# Designing a nanobody against a hemerythrin-like protein

How do you grip a helical surface that is greasy in one place and charged right next door? That is the problem posed by our target, a hemerythrin-like domain-containing protein from Bacteroidota. The site mixes leucines and aromatic rings with glutamates and arginines, so a binder must cover nonpolar surface without stranding a charge. Every structure and binding outcome here is computed, and none is measured.

Here is the target: MNRTPIRRHPSLVALSKDHHFGLLLCWKIRTGFNRGISPGRMQNYVQYYFSEHLFDHFAWEERMVFTLLDEQDPLIKKALSQHRKLRKLYNQLESKPEKCEVSLGLIEELLENHIRFEERELFNHIQEVCSEAALDKLGNEINNEHISFKDEWNDVFWDKKK

And here is the starting nanobody: QVQLVESGGGLVQAEGSLRLSCLVSGDLFRDNAVGWYRQAPGKQREFVARIYGESKTFYADSVRGRFTISKDNSKKTLYLQMGSLQPEDTAVYYCRLQAFDSYWGQGTQVTVSS

The two are predicted to dock like this:
């Protein structure tokens, strides 16, 4: 499905930039599968990405963004459910190595769906219904506390070699 | 420009078989994941099957053992062989190519009558 560009309110831009790295992770997993890269190499990167970035991003969203809406809002319930499922899939990577490929495939599908949902539905809804004062307060908190992901991974299995 | 065109949908009796095809234009077919999704009336679109590279396949539990995904790189065509069809398989079936972005076909209707 082709979509028009999203206009993101300044208060949410840092989180939307985080989402780009998440989509890139999904692409890296698909590329690894397409190239026949060892599942363990992909697992190691996914565990690095989740532990160094994604869980902090989820926690930030849950504390500061999702609380801008009613906790019974269907969009909030869906986002929280997807966060829980992704946490379970991460735990499965660690606890069930024989299911590594299955877990990686489920992670790339669910994470991409989750990011697209947040960008196209949840964040659009938040910036349309929340007051400008609430969004400005969120923006100030993000500017003071949010740390952008810095990818320092050395095993770049997704790069083509010459 | 990547374009995906599905074909092979139609009306089939329960327990029947159907083969879907998806012709993909452009240079992205060989090196990217391609797959099938479906959407029944009133439901969200759901994953059916995906193939990575030449032969790494994944299936939804609901179709495992009944459906087979394959591709022919020389023809730039993705296939879905559907067997033991049941009324609950009735849906619009979509082809998807997953590079960094996703590209979708227009869909082909599959209707399974009892």
């Amino acid at each position: 499905m082709n979509r028009t560009p999203i206009r993101r309110h300044p208060s949410l831009v840092a989180l939307s930039k985080d989402h780009h790295f998440g989509l890139l992770l999904c692409w890296k997993i698909r590329t690894g599968f397409n190239r026949g890269i060892s599942p363990g190499r992909m697992q190691n990167y996914v565990q690095y990405y989740f532990s160094e970035h994604l869980f902090d991003h989820f926690a930030w969203e849950e504390r500061m963004v999702f609380t801008l809406l009613d906790e019974q809002d269907p969009l909030i319930k869906k986002a929280l459910s997807q966060h829980r499922k992704l946490r379970k899939l991460y735990n499965q990577l660690e606890s069930k190595p024989e299911k590594c490929e299955v877990s990686l495939g489920l992670i790339e599908e669910l994470l991409e769906n989750h990011i697209r949902f947040e960008e196209r539905e949840l964040f659009n809804h938040i910036q349309e219904v929340c007051s400008e004062a609430a969004l400005d307060k969120l923006g100030n908190e993000i500017n003071n506390e949010h740390i952008s992901f810095k990818d320092e991974w050395n095993d770049v299995f997704w790069d083509k070699k010459k | 420009q990547v374009q995906l065109v599905e074909s092979g949908g139609g009306l089939v009796q329960a327990e029947g078989s159907l083969r879907l095809s998806c012709l993909v234009s452009g240079d992205l077919f060989r090196d990217n994941a391609v797959g099938w999704y479906r959407q029944a009336p009133g439901k969200q679109r759901e994953f059916v099957a995906r193939i990575y590279g030449e032969s790494k396949t994944f299936y939804a539990d609901s179709v495992r053992g009944r459906f087979t995904i394959s591709k022919d790189n020389s023809k730039k065509t993705l296939y879905l062989q559907m067997g033991s069809l049941q009324p609950e398989d009735t849906a619009v079936y979509y082809c998807r190519l997953q590079a960094f972005d996703s590209y979708w076909g227009q869909g082909t209707q599959v209707t399974v009558s009892s």

Numbering runs sequentially along each chain, without an antibody scheme. At the start, the binder's CDR2 loop reaches from the target's F33 and N34 to its glutamates, while CDR3 meets R30 and the patch around W27. Each trial is compared with the baseline, the best design so far.

Trial 1. We begin with G53S in CDR2, and predicted binding is reduced. The binder's glycine makes a backbone hydrogen bond to the target's N34, and serine keeps it, so the contacts leave the loss unexplained. Perhaps this turn prefers glycine's conformational freedom.

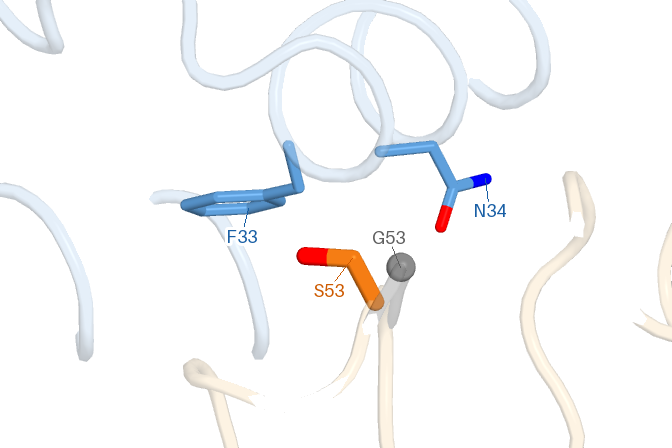
G53S beside the target's F33 and N34, with the old side chain in gray, the new one in orange and target residues in blue. Here and below, any dashes link polar atoms that lie close in one sampled model; some don't hold up in repeat predictions, and the text doesn't count them.

Trial 2. With R50H, also in CDR2, predicted affinity decreases sharply. The arginine forms salt bridges with the target's E108 and E109, whereas the histidine variant cannot be placed reliably. Histidine is shorter and mostly neutral, so it probably supplies neither the reach nor the charge.

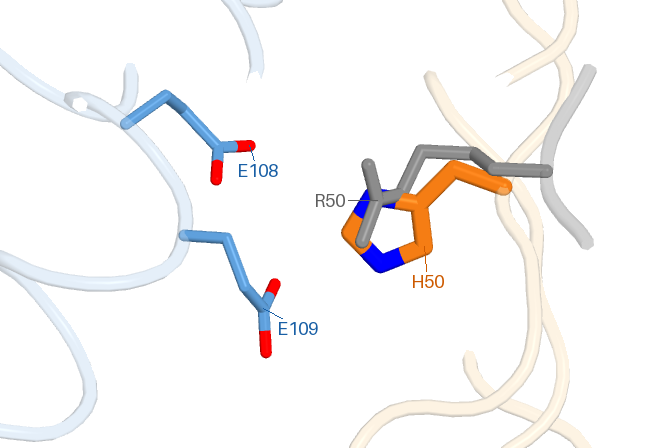
R50H with the target's E108 and E109.

Trial 3. Y52I, in the same loop, is predicted to be very harmful. Tyrosine lies against the target's R30, F33 and N34 and hydrogen-bonds to E108. With isoleucine, no dependable binding arrangement emerges. A short, branched chain is presumably a poor substitute for that flat ring.

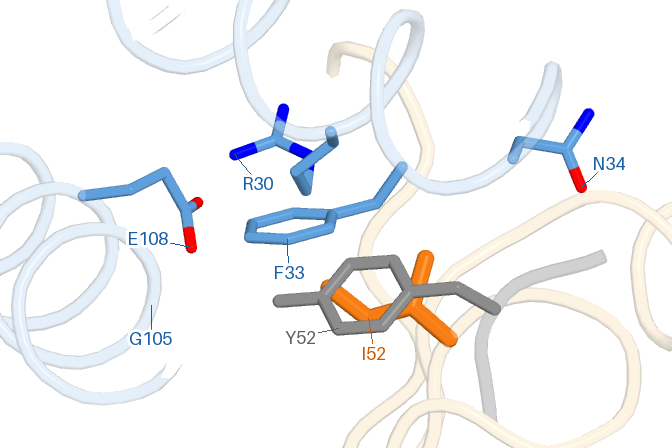
Y52I among the target's R30, F33, N34, G105 and E108.

Trial 4. Next comes R50M, and the predicted effect is strongly negative. Methionine is long and flexible but cannot form arginine's salt bridges to the target's E108 and E109, and the complex becomes uncertain. Length without charge seems insufficient.

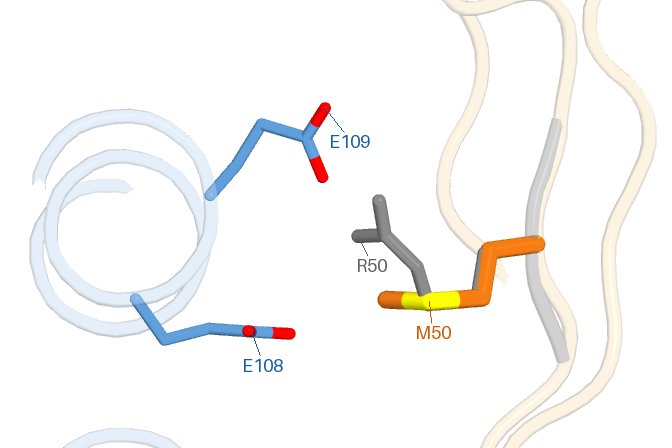
R50M laid onto the baseline's pose, near the target's E108 and E109.

Trial 5. Moving to CDR3, Q98W greatly reduces predicted binding. Glutamine rests against the target's R30, with glutamates close by. Tryptophan can stack on arginine in principle, but this variant has no trustworthy placement. Its bulk may not suit such a polar spot.

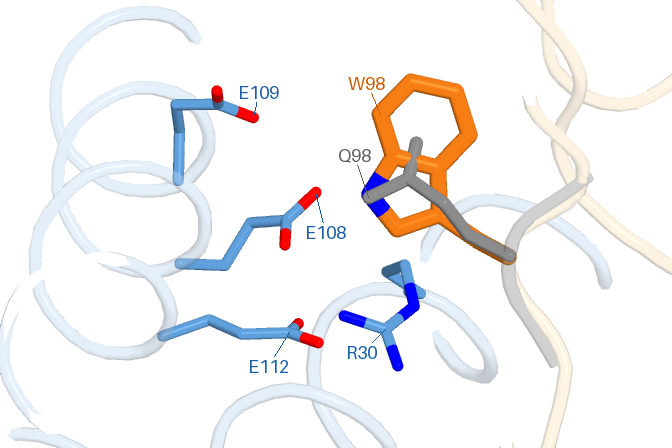
Q98W laid onto the baseline's pose, near the target's R30, E108, E109 and E112.

Trial 6. For F58Y in CDR2, predicted affinity decreases steeply. Phenylalanine touches the target's F33 and E101, while the tyrosine variant's position is unresolved. The only addition is a hydroxyl, so I suspect that extra length or polarity is unwelcome here.

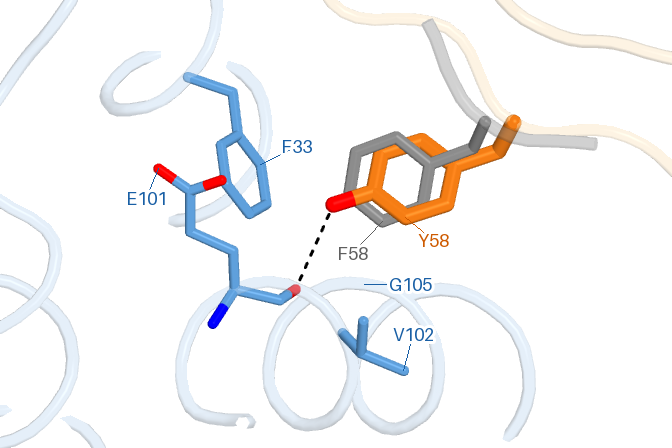
F58Y with the target's F33, E101, V102 and G105.

Trial 7. Q98L is predicted to be harmful. Leucine leans on the target's R30 as glutamine does. Elsewhere, though, the binder's Y52 loses its hydrogen bond to E108, and the binder's R96 comes close to the like-charged R116 of the target. Removing the polar amide may unsettle this charged neighborhood.

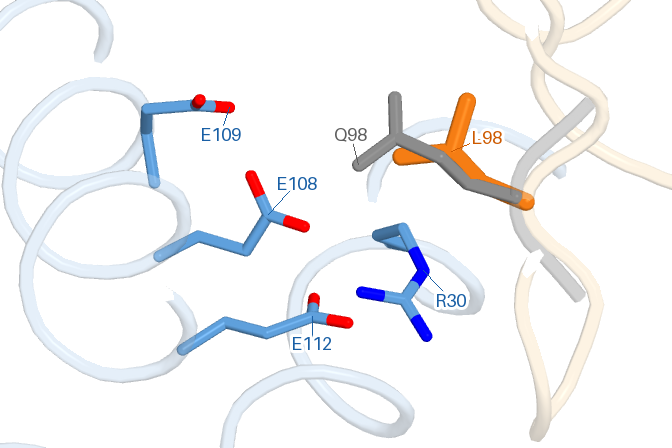
Q98L with the target's R30, E108, E109 and E112.

Trial 8. Now take F100W in CDR3, where the predicted effect is heavily negative. Phenylalanine nestles against the target's H20, L23, L24 and W27. With tryptophan, the model cannot settle on a complex, which suggests that this largely nonpolar patch has limited room.

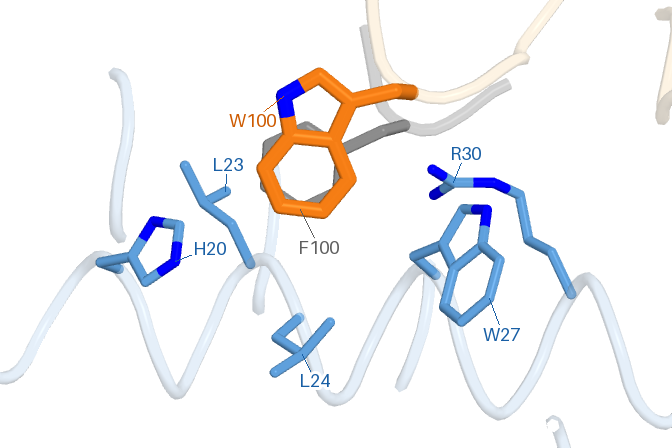
F100W with the target's H20, L23, L24, W27 and R30.

Trial 9. With A99P in CDR3, predicted binding is improved. Proline retains alanine's backbone hydrogen bond to the target's R30, and the binder's F100 gains one to the same arginine, while Y52 gives up its bond to E108. The loop may sit more favorably, although this trade does not establish why. We carry A99P into the baseline.

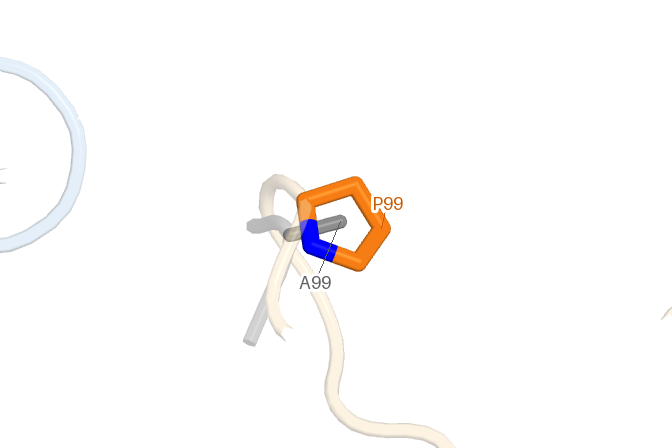
A99P, with no target residue close enough to be drawn.

Trial 10. On this baseline, Q98Y makes predicted affinity decrease sharply. Glutamine now both touches the target's R30 and hydrogen-bonds to it through the backbone. The tyrosine variant yields no convincing complex. Like tryptophan and leucine, it seems a poorer match than a slim, polar side chain.

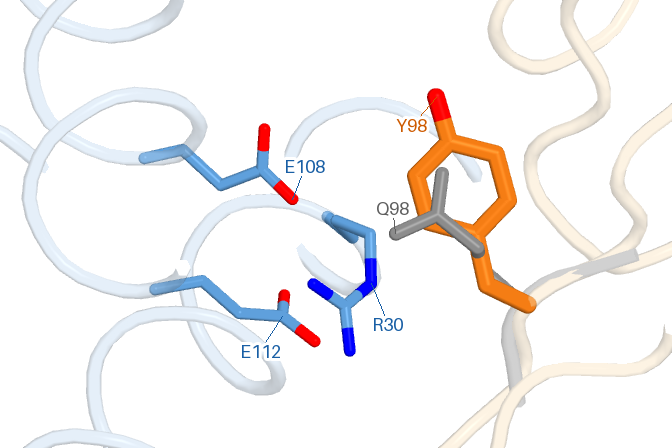
Q98Y with the target's R30, E108 and E112.

Trial 11. Back in CDR2, E54T is predicted to be helpful. Glutamate has no consistent contact with the target. Threonine hydrogen-bonds to the backbone of the target's F33 and fits against N34 and R35. A short side chain with a hydroxyl apparently suits this helix end, where backbone groups are available. E54T joins the baseline.

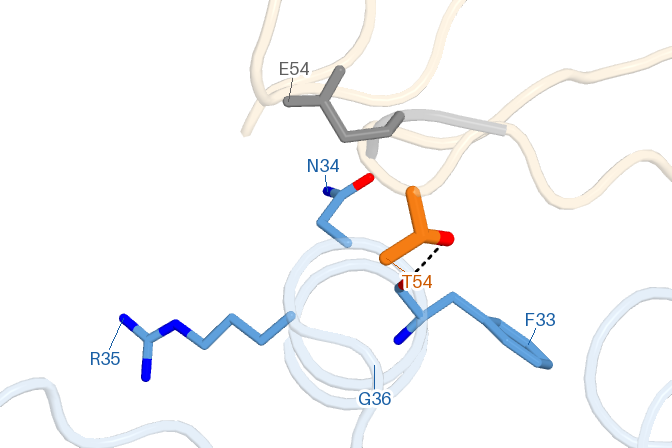
E54T with the target's F33, N34, R35 and G36.

Trial 12. We try F58L, and predicted affinity increases. In the current baseline, phenylalanine contacts the target's F33, E101, V102 and G105. Leucine keeps V102 and G105, leaves the others and picks up L106. Its compact, branched shape plausibly fits better over the hollow that a glycine leaves in a helix. F58L is kept as well.

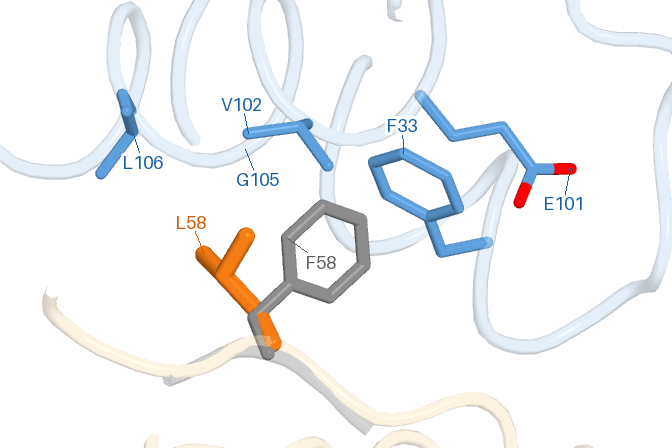
F58L with the target's F33, E101, V102, G105 and L106.

Trial 13. At the same position, L58M has a negative predicted effect. Methionine still touches the target's V102 and G105 but misses L106, and the binder's R96 again approaches the target's R116. Both side chains are nonpolar, so shape probably matters, with charge repulsion a possible added cost.

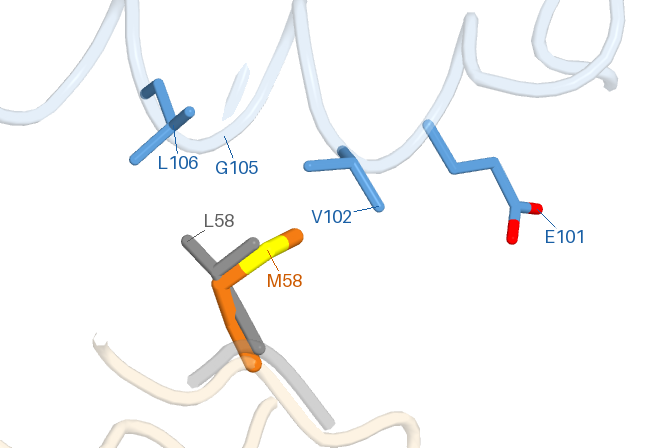
L58M with the target's E101, V102, G105 and L106.

Trial 14. Under Y52W, predicted binding is greatly reduced. Tryptophan preserves tyrosine's contacts with the target's R30, F33 and N34 and even adds G105. Those contacts do not account for the drop, though the larger ring could strain the fit. Touching more of the target is no guarantee of stronger predicted binding.

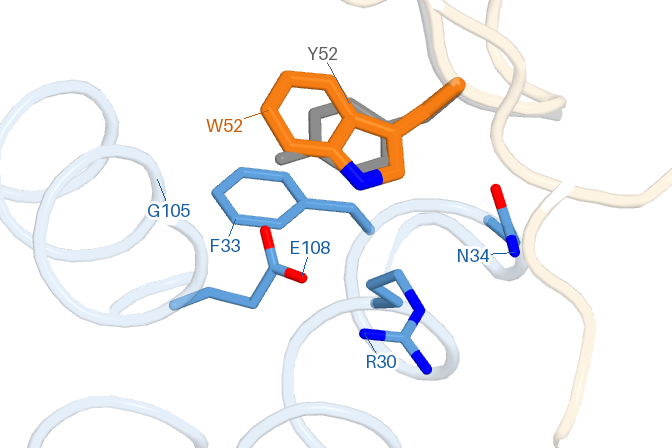
Y52W with the target's R30, F33, N34, G105 and E108.

Trial 15. R50F is predicted to be severely harmful. A nonpolar ring replaces the arginine that pairs with the target's E108 and E109, and the binder's placement becomes doubtful. Those carboxylates are presumably left short of a positive partner.

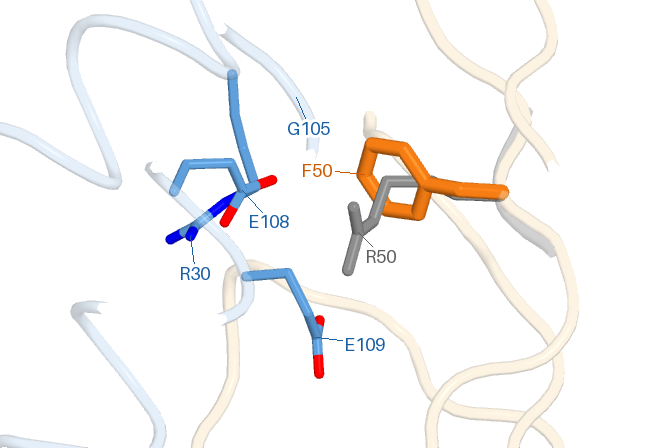
R50F laid onto the baseline's pose, near the target's R30, G105, E108 and E109.

Trial 16. With R50Y, predicted affinity decreases by a wide margin. Tyrosine could donate a hydrogen bond, but it cannot reproduce the salt bridges to the target's E108 and E109, and no reliable complex appears. Every substitution tried here gives up a dependable positive charge, the likely common cause.

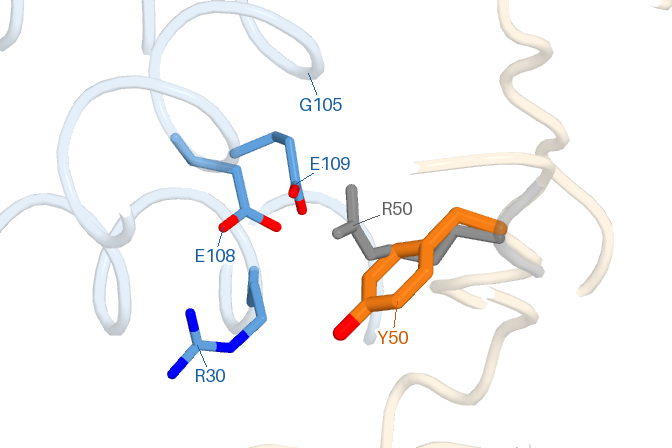
R50Y laid onto the baseline's pose, near the target's R30, G105, E108 and E109.

Trial 17. For P99E, predicted binding is essentially unchanged. Glutamate keeps the backbone hydrogen bond to the target's R30, while the binder's Q98 and F100 lose theirs. So neither those neighboring bonds nor proline's rigidity appears indispensable. The baseline keeps proline.

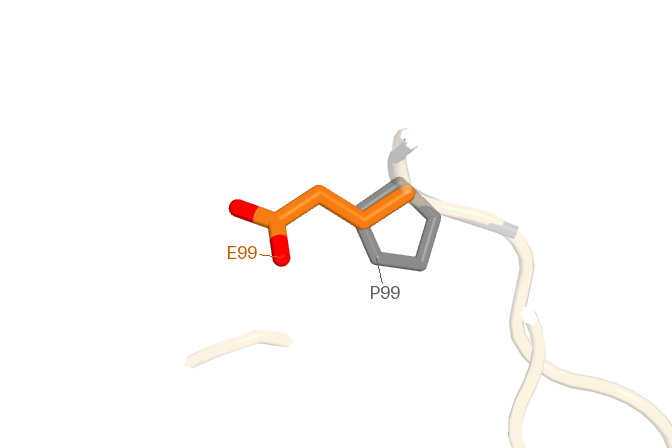
P99E, with no target residue near enough to be shown.

The best design overall carries E54T+F58L+A99P. Its predicted binding is greatly improved over the start, and its interface is modelled with confidence.

Here is its sequence: QVQLVESGGGLVQAEGSLRLSCLVSGDLFRDNAVGWYRQAPGKQREFVARIYGTSKTLYADSVRGRFTISKDNSKKTLYLQMGSLQPEDTAVYYCRLQPFDSYWGQGTQVTVSS

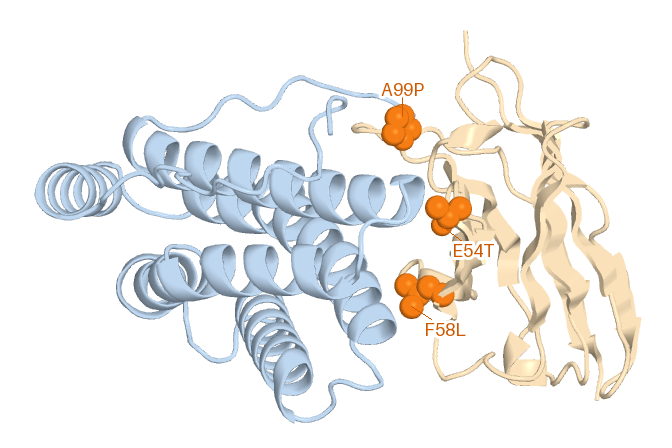
The whole final complex, with the target in pale blue, the binder in pale orange and side chains that differ from the start as orange spheres.

So what does this target want? The predictions favor positive charge facing its glutamates, above all the binder's R50 against E108 and E109. The binder's R96 pairs with the target's E109 and E112, and K56 with E101, while framework residues Y37 and F47 meet E109 and Q44 meets K78, though none of these is tested by mutation.

Around those charges, the predictions favor closely fitted shapes on the binder: tyrosine at 52 against the target's R30, F33 and N34, leucine at 58 over V102, G105 and L106, and phenylalanine at 100 on L23, L24 and W27. They prefer glycine at 53 and threonine at 54 beside the target's N34, and slim, polar glutamine at 98 beside R30. Position 99 binds R30 through its backbone and accepts proline or glutamate.

What the predictions advise against is removing the charge at 50, enlarging the rings at 52, 58 or 100, replacing the ring at 52 with isoleucine, or putting a greasy or aromatic side chain at 98.